Side-chain choices in a minibinder for a bacterial nucleotidyl transferase domain

A leucine projects from a helix of the target, offering a hydrophobic knob beside a patch of arginines. The target is a bacterial polymerase nucleotidyl transferase domain-containing protein, and its designed partner is an 85-residue minibinder. All structures and binding effects here are computed, and only experiments could confirm them.

Target sequence: MKTKKEYIELLRSYFLNNAKGYGVVRMALFGSVVRNEQTENSDVDVAYEGEANLLLRSRMKQELESLFGCKVDLVRLRKQLAGSDFGKNISKDLVYV

Starting binder sequence: MSSLERQAEAVFEKFARAGMSEPALANLREMVKKGDFVQLPVGAREEVKQLRKIGKISEEAFKKGMEHVKELEKVAKKMKKAAAQ

Predicted complex (target, then binder):
Amino acid sequence: MKTKKEYIELLRSYFLNNAKGYGVVRMALFGSVVRNEQTENSDVDVAYEGEANLLLRSRMKQELESLFGCKVDLVRLRKQLAGSDFGKNISKDLVYV
Amino acid sequence: MSSLERQAEAVFEKFARAGMSEPALANLREMVKKGDFVQLPVGAREEVKQLRKIGKISEEAFKKGMEHVKELEKVAKKMKKAAAQ
């Protein structure tokens, strides 16, 4: 099982080498990995900012799962989330790369 | 429009009522147009799950959305089979 620091480094590399070229503006980790509460069966929660594109999200999810060696839950952040319960809850957990 | 395409569109209307956005629906319609029948239900499933995770749809709408995903999987399987002939 990888550490928080290892996931941050992998995600930063993925962003710079792959996702940025797809038009992704920023990427972040959140959830149990960031809180050091991950179990071996937990999905790794990843957030990104970019345009709505279901095919691109599917591609990135698959690429990240291959890179991380585990399931990834990939969420597109949207401006209207800032005031929502979800947005408030994750804003404290987001670790941008 | 073929009978299978009409069935897919009927499911897309159910997704709309369950809270799926127009950009997401446009992506699904494009998948049908391009014959991406493997990715079609996969994309829909991931979007319904994401909408629940970010709180844009209720648990009730999520359950309905997942039922609609199962319906779409059946239609997509038929479309894939028809396209292989």
């Amino acid at each position: 099982m990888k550490t928080k620091k290892e996931y941050i480094e992998l995600l930063r590399s993925y962003f710079l080498n792959n996702a940025k070229g797809y038009g992704v503006v920023r990427m972040a980790l959140f959830g149990s990995v960031v809180r050091n509460e991950q179990t071996e069966n937990s999905d790794v929660d990843v957030a990104y900012e970019g345009e709505a594109n279901l095919l691109l999200r599917s591609r990135m999810k698959q690429e990240l799962e291959s890179l991380f060696g585990c399931k990834v839950d990939l969420v597109r952040l949207r401006k209207q989330l800032a005031g929502s319960d979800f947005g408030k809850n994750i804003s404290k957990d987001l670790v941008y790369v | 429009m073929s009978s299978l395409e009409r069935q897919a569109e009927a499911v897309f209307e159910k997704f709309a009522r369950a809270g799926m956005s127009e950009p997401a629906l446009a992506n699904l319609r494009e998948m049908v147009k391009k014959g991406d029948f493997v990715q079609l239900p996969v994309g829909a499933r991931e979007e319904v799950k994401q909408l629940r995770k970010i709180g844009k749809i209720s648990e009730e709408a999520f359950k309905k959305g997942m039922e609609h995903v199962k319906e779409l999987e059946k239609v997509a399987k038929k479309m894939k089979k028809a396209a292989a002939q």

That leucine is target L54, and in the starting model binder A24, N27, L28 and M31 gather around it from helix 2. Binder helix 3 carries E47 and Q50 to target R57 and R78, K53 to target D45 and D73, and I54 to target L81 and F86. Each step is compared with the parent sequence, the best design up to that point.

What happens when the binder takes Q39I and K53Q together in helix 3?

Prediction: The pair is predicted to diminish binding. In the parent, Q39 rests on target L55 and hydrogen bonds to target S58, while K53 forms salt bridges with target D45 and D73. Isoleucine cannot make that hydrogen bond and glutamine has no charge, but the variant has no reliable pose, and either substitution could be responsible.

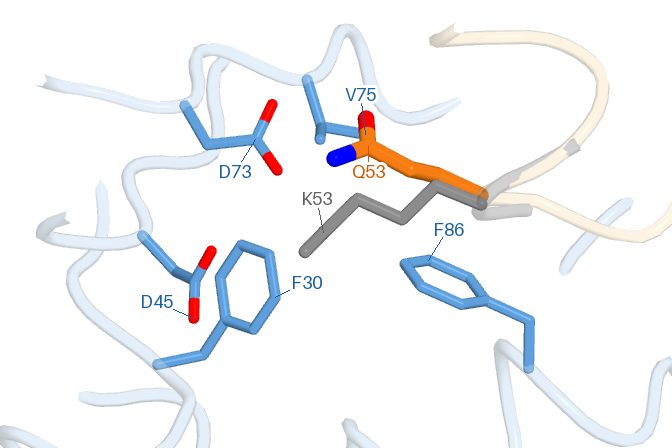
K53Q is overlaid on the parent pose near target F30, D45, D73, V75 and F86, with the old side chain gray, the new one orange and target residues blue. Here and below, any dashes link polar atoms that lie close in one sampled model; the description keeps to bonds found in a majority of the models.

How does L28A, in binder helix 2, affect binding?

Prediction: The substitution is computed to be unfavorable. L28 lies against target L54, and alanine is probably too short to supply that hydrophobic contact, although the variant's placement is uncertain.

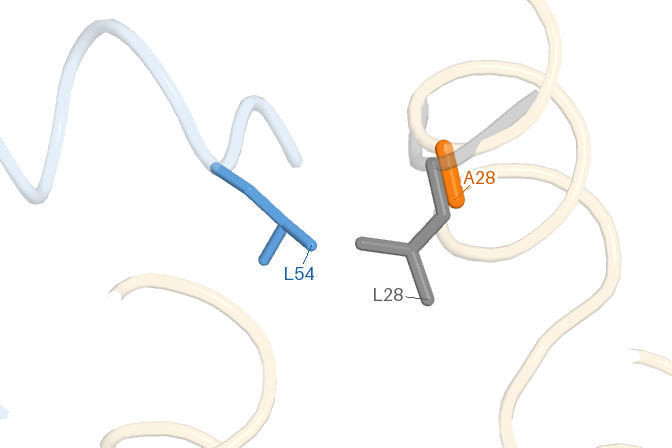
L28A is laid onto the parent pose beside target L54.

What about L51Y, in binder helix 3?

Prediction: Predicted affinity is lower. L51 only grazes target R78, and no dependable complex emerges with tyrosine, so the contacts do not explain the loss.

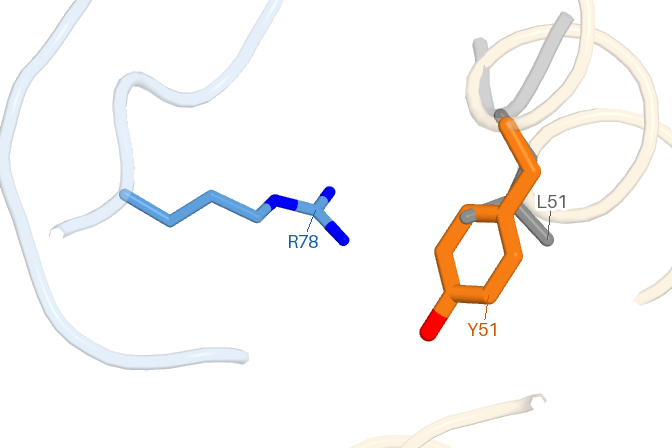
L51Y is shown with target R78.

How does the binder respond to I54Q, further along that helix?

Prediction: This step is predicted to diminish binding. Binder I54 nestles against target R78, L81 and F86. The new contacts are unresolved, but a polar amide plausibly suits this largely hydrophobic surface less well.

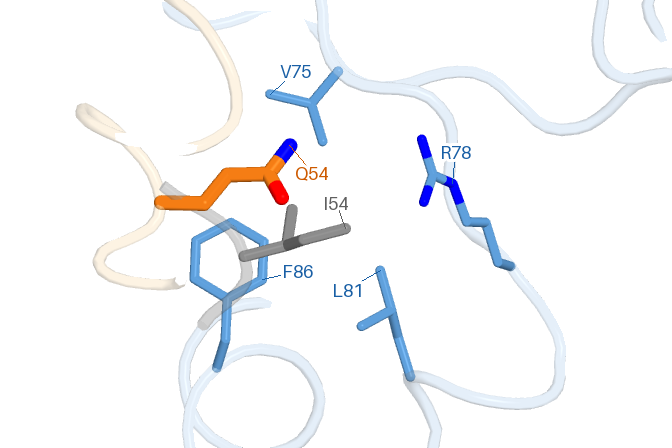
I54Q appears among target V75, R78, L81 and F86.

Back in binder helix 2, what does N27I do?

Prediction: It is computed to be unfavorable. N27 touches target N53 and L54 and hydrogen bonds to the backbone of L54. An isoleucine side chain cannot form that bond, a possible reason why the variant finds no convincing position.

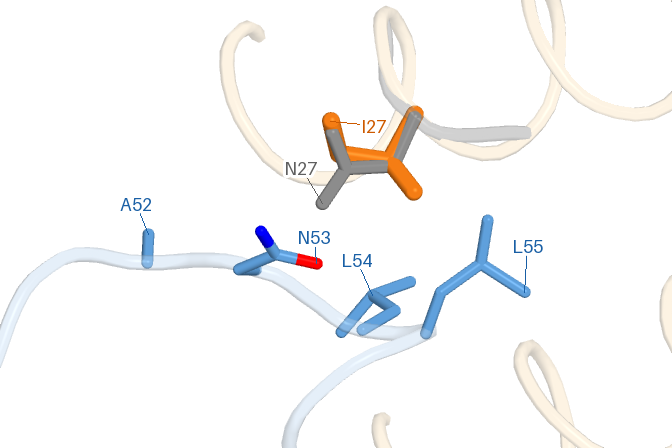
N27I is superimposed on the parent pose with target A52, N53, L54 and L55.

What follows from combining G43D and K53Y in binder helix 3?

Prediction: Predicted affinity is lower. G43 makes only glancing contact with target L54 and R57, and aspartate adds bulk and charge there. Tyrosine removes the charge that K53 offers the target aspartates. The bound arrangement is uncertain, and the two effects cannot be separated.

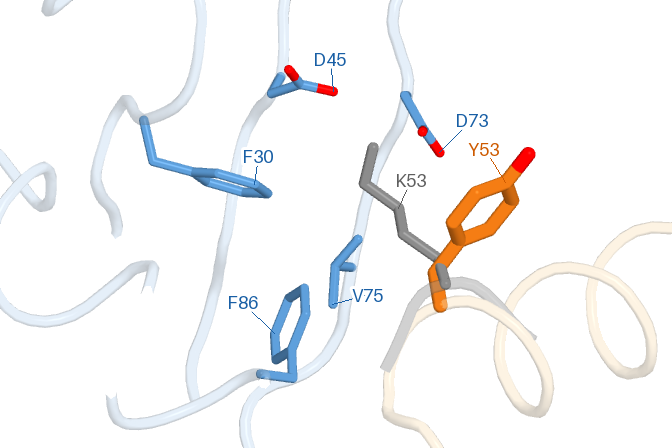
K53Y is placed on the parent pose near target F30, D45, D73, V75 and F86.

And if the same positions take G43R and K53N?

Prediction: This combination is also predicted to diminish binding. The new arginine might be repelled by target R57, while the short, neutral asparagine cannot replace lysine's salt bridges. Without a trustworthy pose, both explanations remain inferences.

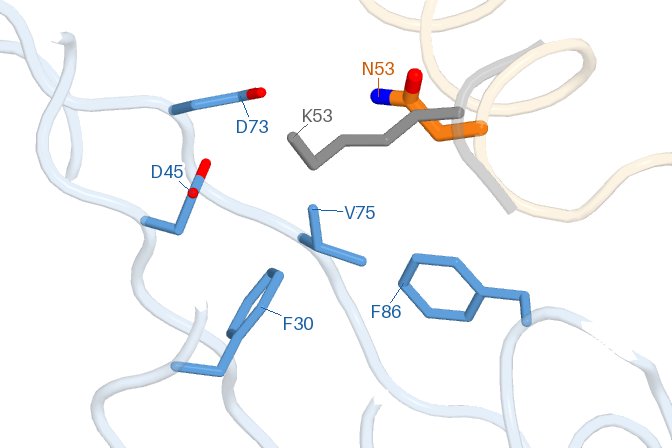
K53N is overlaid on the parent pose with target F30, D45, D73, V75 and F86.

How does N27M fare in binder helix 2?

Prediction: Predicted affinity is lower, and the variant cannot be placed with confidence. Flexible methionine and branched isoleucine both do worse than asparagine, suggesting that the hydrogen bond to the target L54 backbone matters more than added hydrophobic surface.

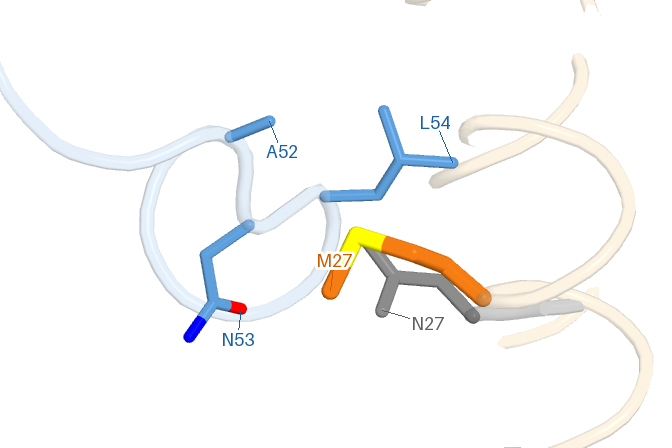
N27M is shown beside target A52, N53 and L54.

What should we expect from K53W alone in the binder?

Prediction: Predicted affinity is about the same. Tryptophan keeps lysine's packing against target F30, D73, V75 and F86 but gives up the salt bridges to D45 and D73. Its broad ring may compensate for the missing charge. The substitution is not carried forward.

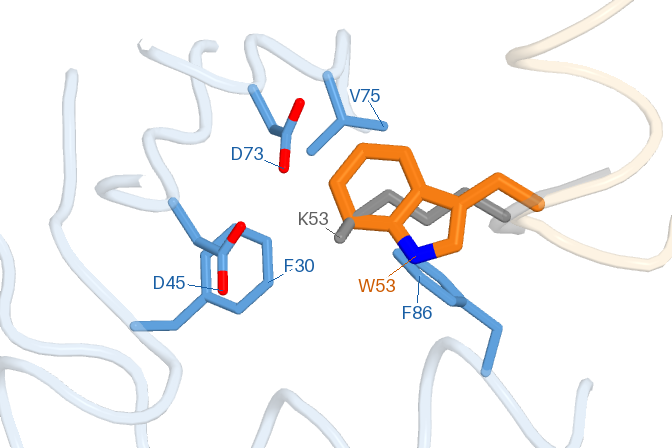
K53W is drawn with target F30, D45, D73, V75 and F86.

What do the neighboring substitutions E46F and E47R do in binder helix 3?

Prediction: Together they are computed to be unfavorable. E46 merely brushes target R57 and K61, whereas E47 contacts target L54 and forms salt bridges with R57 and R78. Reversing the charge beside those arginines could cause repulsion, but the new geometry is unsettled and E46F may contribute.

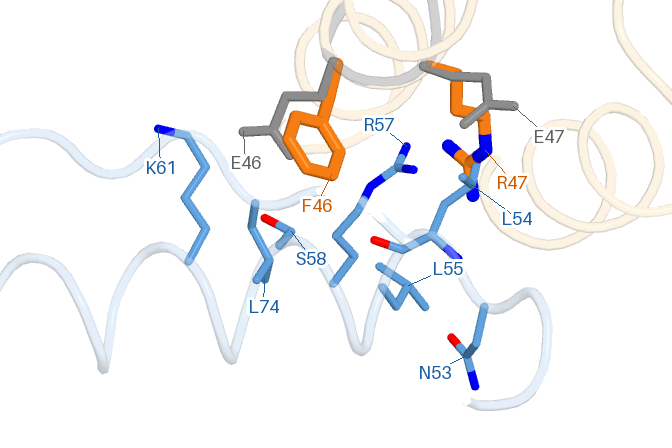
E46F and E47R are laid onto the parent pose with target N53, L54, L55, R57, S58, K61 and L74.

What if the binder instead takes E47L with L51D?

Prediction: The pair is predicted to diminish binding. Leucine cannot keep the salt bridges of E47, and an aspartate one turn away, where L51 skims target R78, apparently does not make up for them. No clear pose emerges, and neither substitution can be singled out.

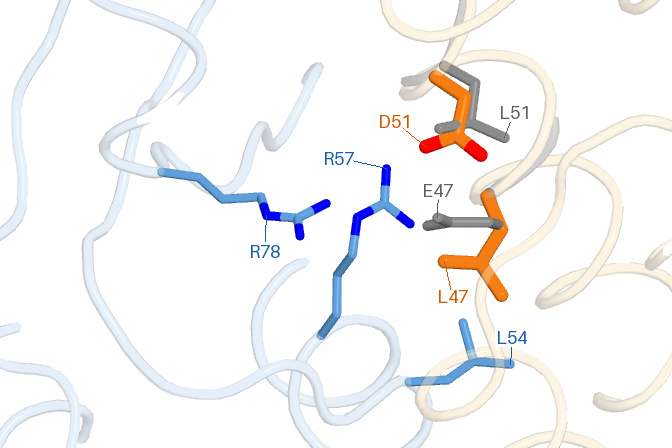
E47L and L51D appear with target L54, R57 and R78.

How do A24V in binder helix 2 and Q50N in helix 3 act together?

Prediction: They are computed to be roughly neutral. Valine, like alanine, contacts target L54. The shorter N50 retains packing on target V75 and a hydrogen bond to the R76 backbone, but loses glutamine's bonds to target R57, R78 and the L74 backbone. Binder E47 also stops packing against target L54, as does binder I54 against target R78. A gain may be offsetting a loss, or both effects may be small. The parent sequence stays.

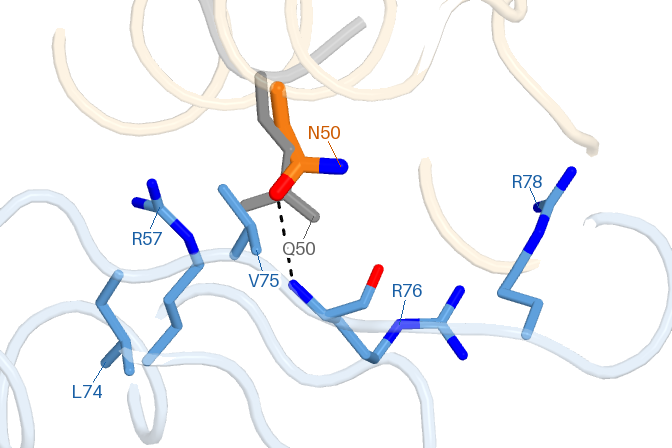
Q50N is shown with target R57, L74, V75, R76 and R78.

What is the effect of L51F in binder helix 3?

Prediction: Predicted affinity is lower, with no well-defined complex. Leucine's faint contact with target R78 explains little. Since phenylalanine and tyrosine both fare worse, aromatic bulk may fit poorly here.

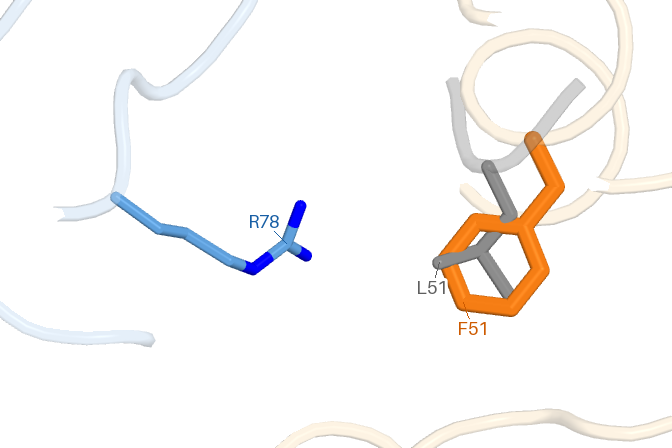
L51F is drawn beside target R78.

How does the binder take to I54M?

Prediction: The substitution is computed to be unfavorable, and its contacts are uncertain. Methionine is hydrophobic, so polarity alone cannot account for both this result and I54Q. Isoleucine's compact, branched shape may be what fits target R78, L81 and F86.

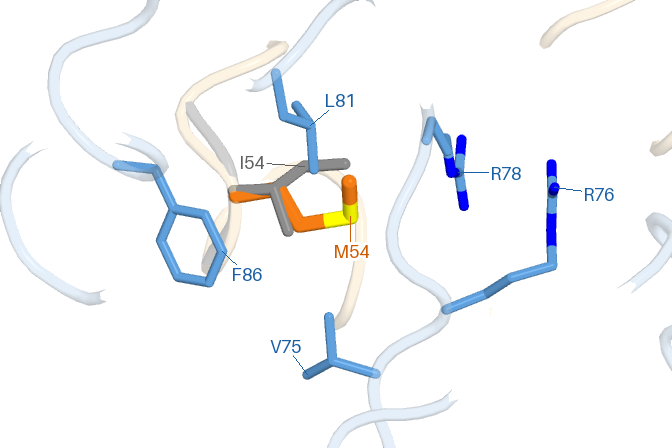
I54M is superimposed on the parent pose near target V75, R76, R78, L81 and F86.

And I54P, at the same binder position?

Prediction: It is predicted to diminish binding, and it yields no credible pose. Proline probably sacrifices the same packing, and because it lacks a backbone NH it may also distort helix 3.

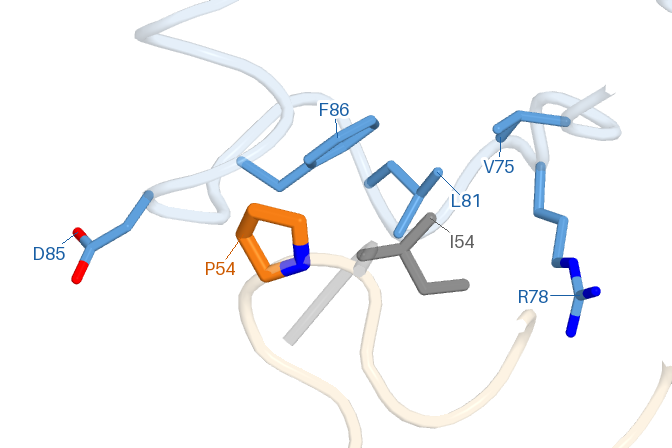
I54P is placed on the parent pose with target V75, R78, L81, D85 and F86.

What does D36H do in the loop between binder helices 2 and 3?

Prediction: It is predicted to boost binding. Aspartate hardly reaches target L55, whereas histidine packs against it, and a ring is plausibly a better neighbor for leucine than a carboxylate. The gain comes despite the loss of the hydrogen bond from binder Q39 to target S58. D36H joins the parent sequence.

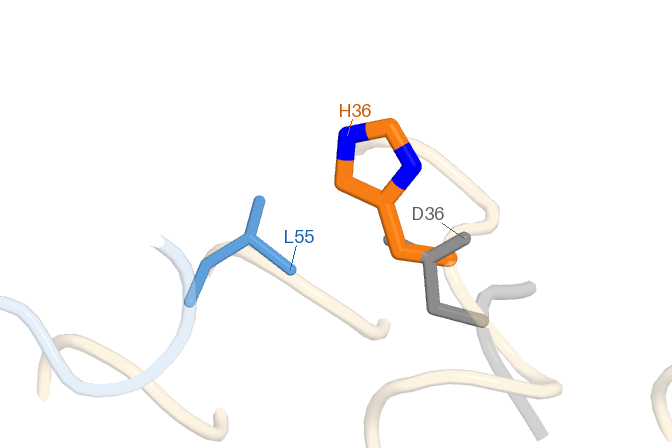
D36H is shown with target L55.

On this parent, how does K53Y behave alone?

Prediction: Predicted affinity is lower. Binder K53 here forms salt bridges with target D45 and D73 and lies against D73, V75 and F86, while the tyrosine variant has no secure placement. Lost charge cannot be the whole story, since tryptophan is tolerated in the earlier parent. Perhaps the smaller ring recovers too little packing.

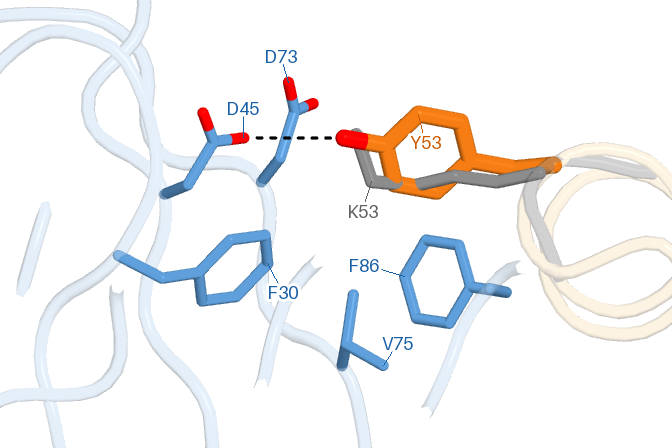
K53Y appears with target F30, D45, D73, V75 and F86.

What happens with P23D in binder helix 2 and K56L in the loop after helix 3?

Prediction: Predicted affinity is much higher. P23 scarcely meets target A52, but D23 packs against it and forms a salt bridge with target R76. K56 just skirts target Q80, but L56 settles against Q80 and L81. Adding an acid and replacing a lysine with a hydrophobic residue both plausibly suit this arginine-rich site, though their separate shares are unknown. Binder E46 loses its packing against target K61. Both substitutions are carried forward.

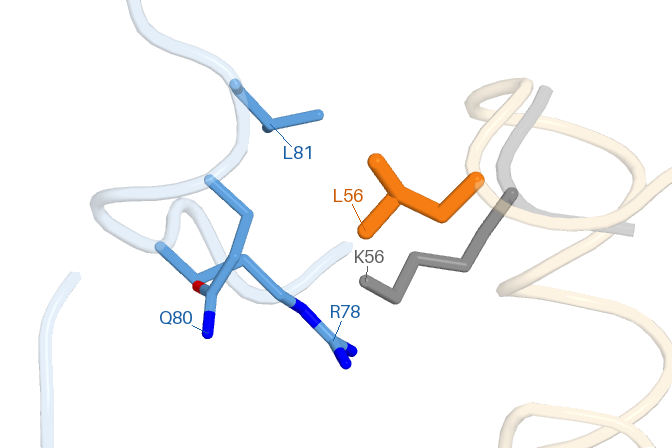
K56L is drawn with target R78, Q80 and L81.

What does A24V do by itself in binder helix 2?

Prediction: It is computed to be favorable. In this parent A24 has only marginal contact with target L54, and valine's extra methyl groups appear to close the gap. Binder N27 gains packing on target A52, and binder L56 on target R78. Meanwhile binder N27 and M31 stop packing against target L54, and binder E46 loses a hydrogen bond to target S58. The result hints that Q50N masks a benefit in the earlier pairing, although the parents differ. A24V is kept.

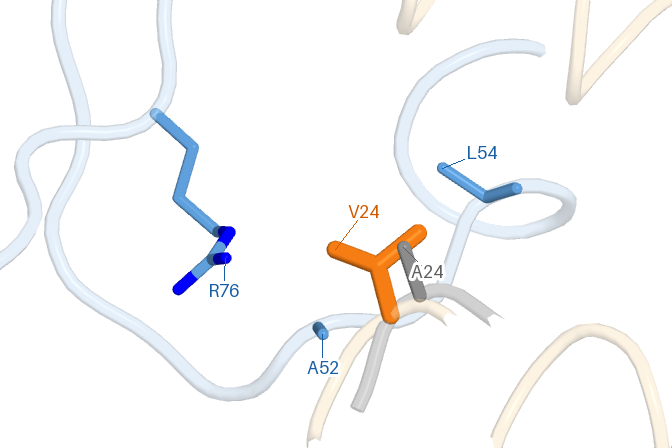
A24V is shown with target A52, L54 and R76.

The best design overall carries P23D, A24V, D36H and K56L. Its predicted affinity is far higher than that of the start, and its interface is modelled with confidence.

Final binder sequence: MSSLERQAEAVFEKFARAGMSEDVLANLREMVKKGHFVQLPVGAREEVKQLRKIGLISEEAFKKGMEHVKELEKVAKKMKKAAAQ

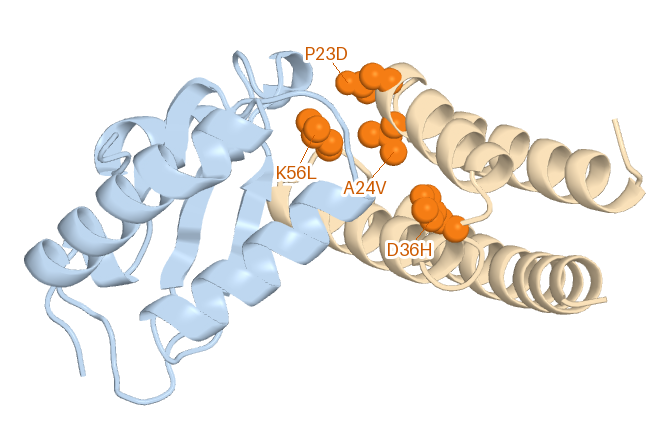
The whole final complex shows the target in pale blue and the binder in pale orange, with side chains that differ from the start as orange spheres.

What, then, does this target want from a binder? Around target L54 and L55, the predictions favor close packing from binder V24, L28, M31 and H36, with the amide of N27 bonding to the target backbone. Facing target R57, R76 and R78, the favored design places acids at binder positions 23 and 47 and a hydrogen-bonding glutamine at 50. Around target L81 it places aliphatic side chains, isoleucine at 54 and leucine at 56. The evidence for 23, 47, 50 and 56 comes only from paired substitutions. At binder position 53, lysine pairs with the target aspartates, and tryptophan does about as well.

In the binder, the predictions argue against shrinking L28 to alanine, making N27 hydrophobic, putting phenylalanine or tyrosine at 51, using tyrosine at 53, or replacing I54 with glutamine, methionine or proline. More tentatively, they argue against removing the negative charge at 47.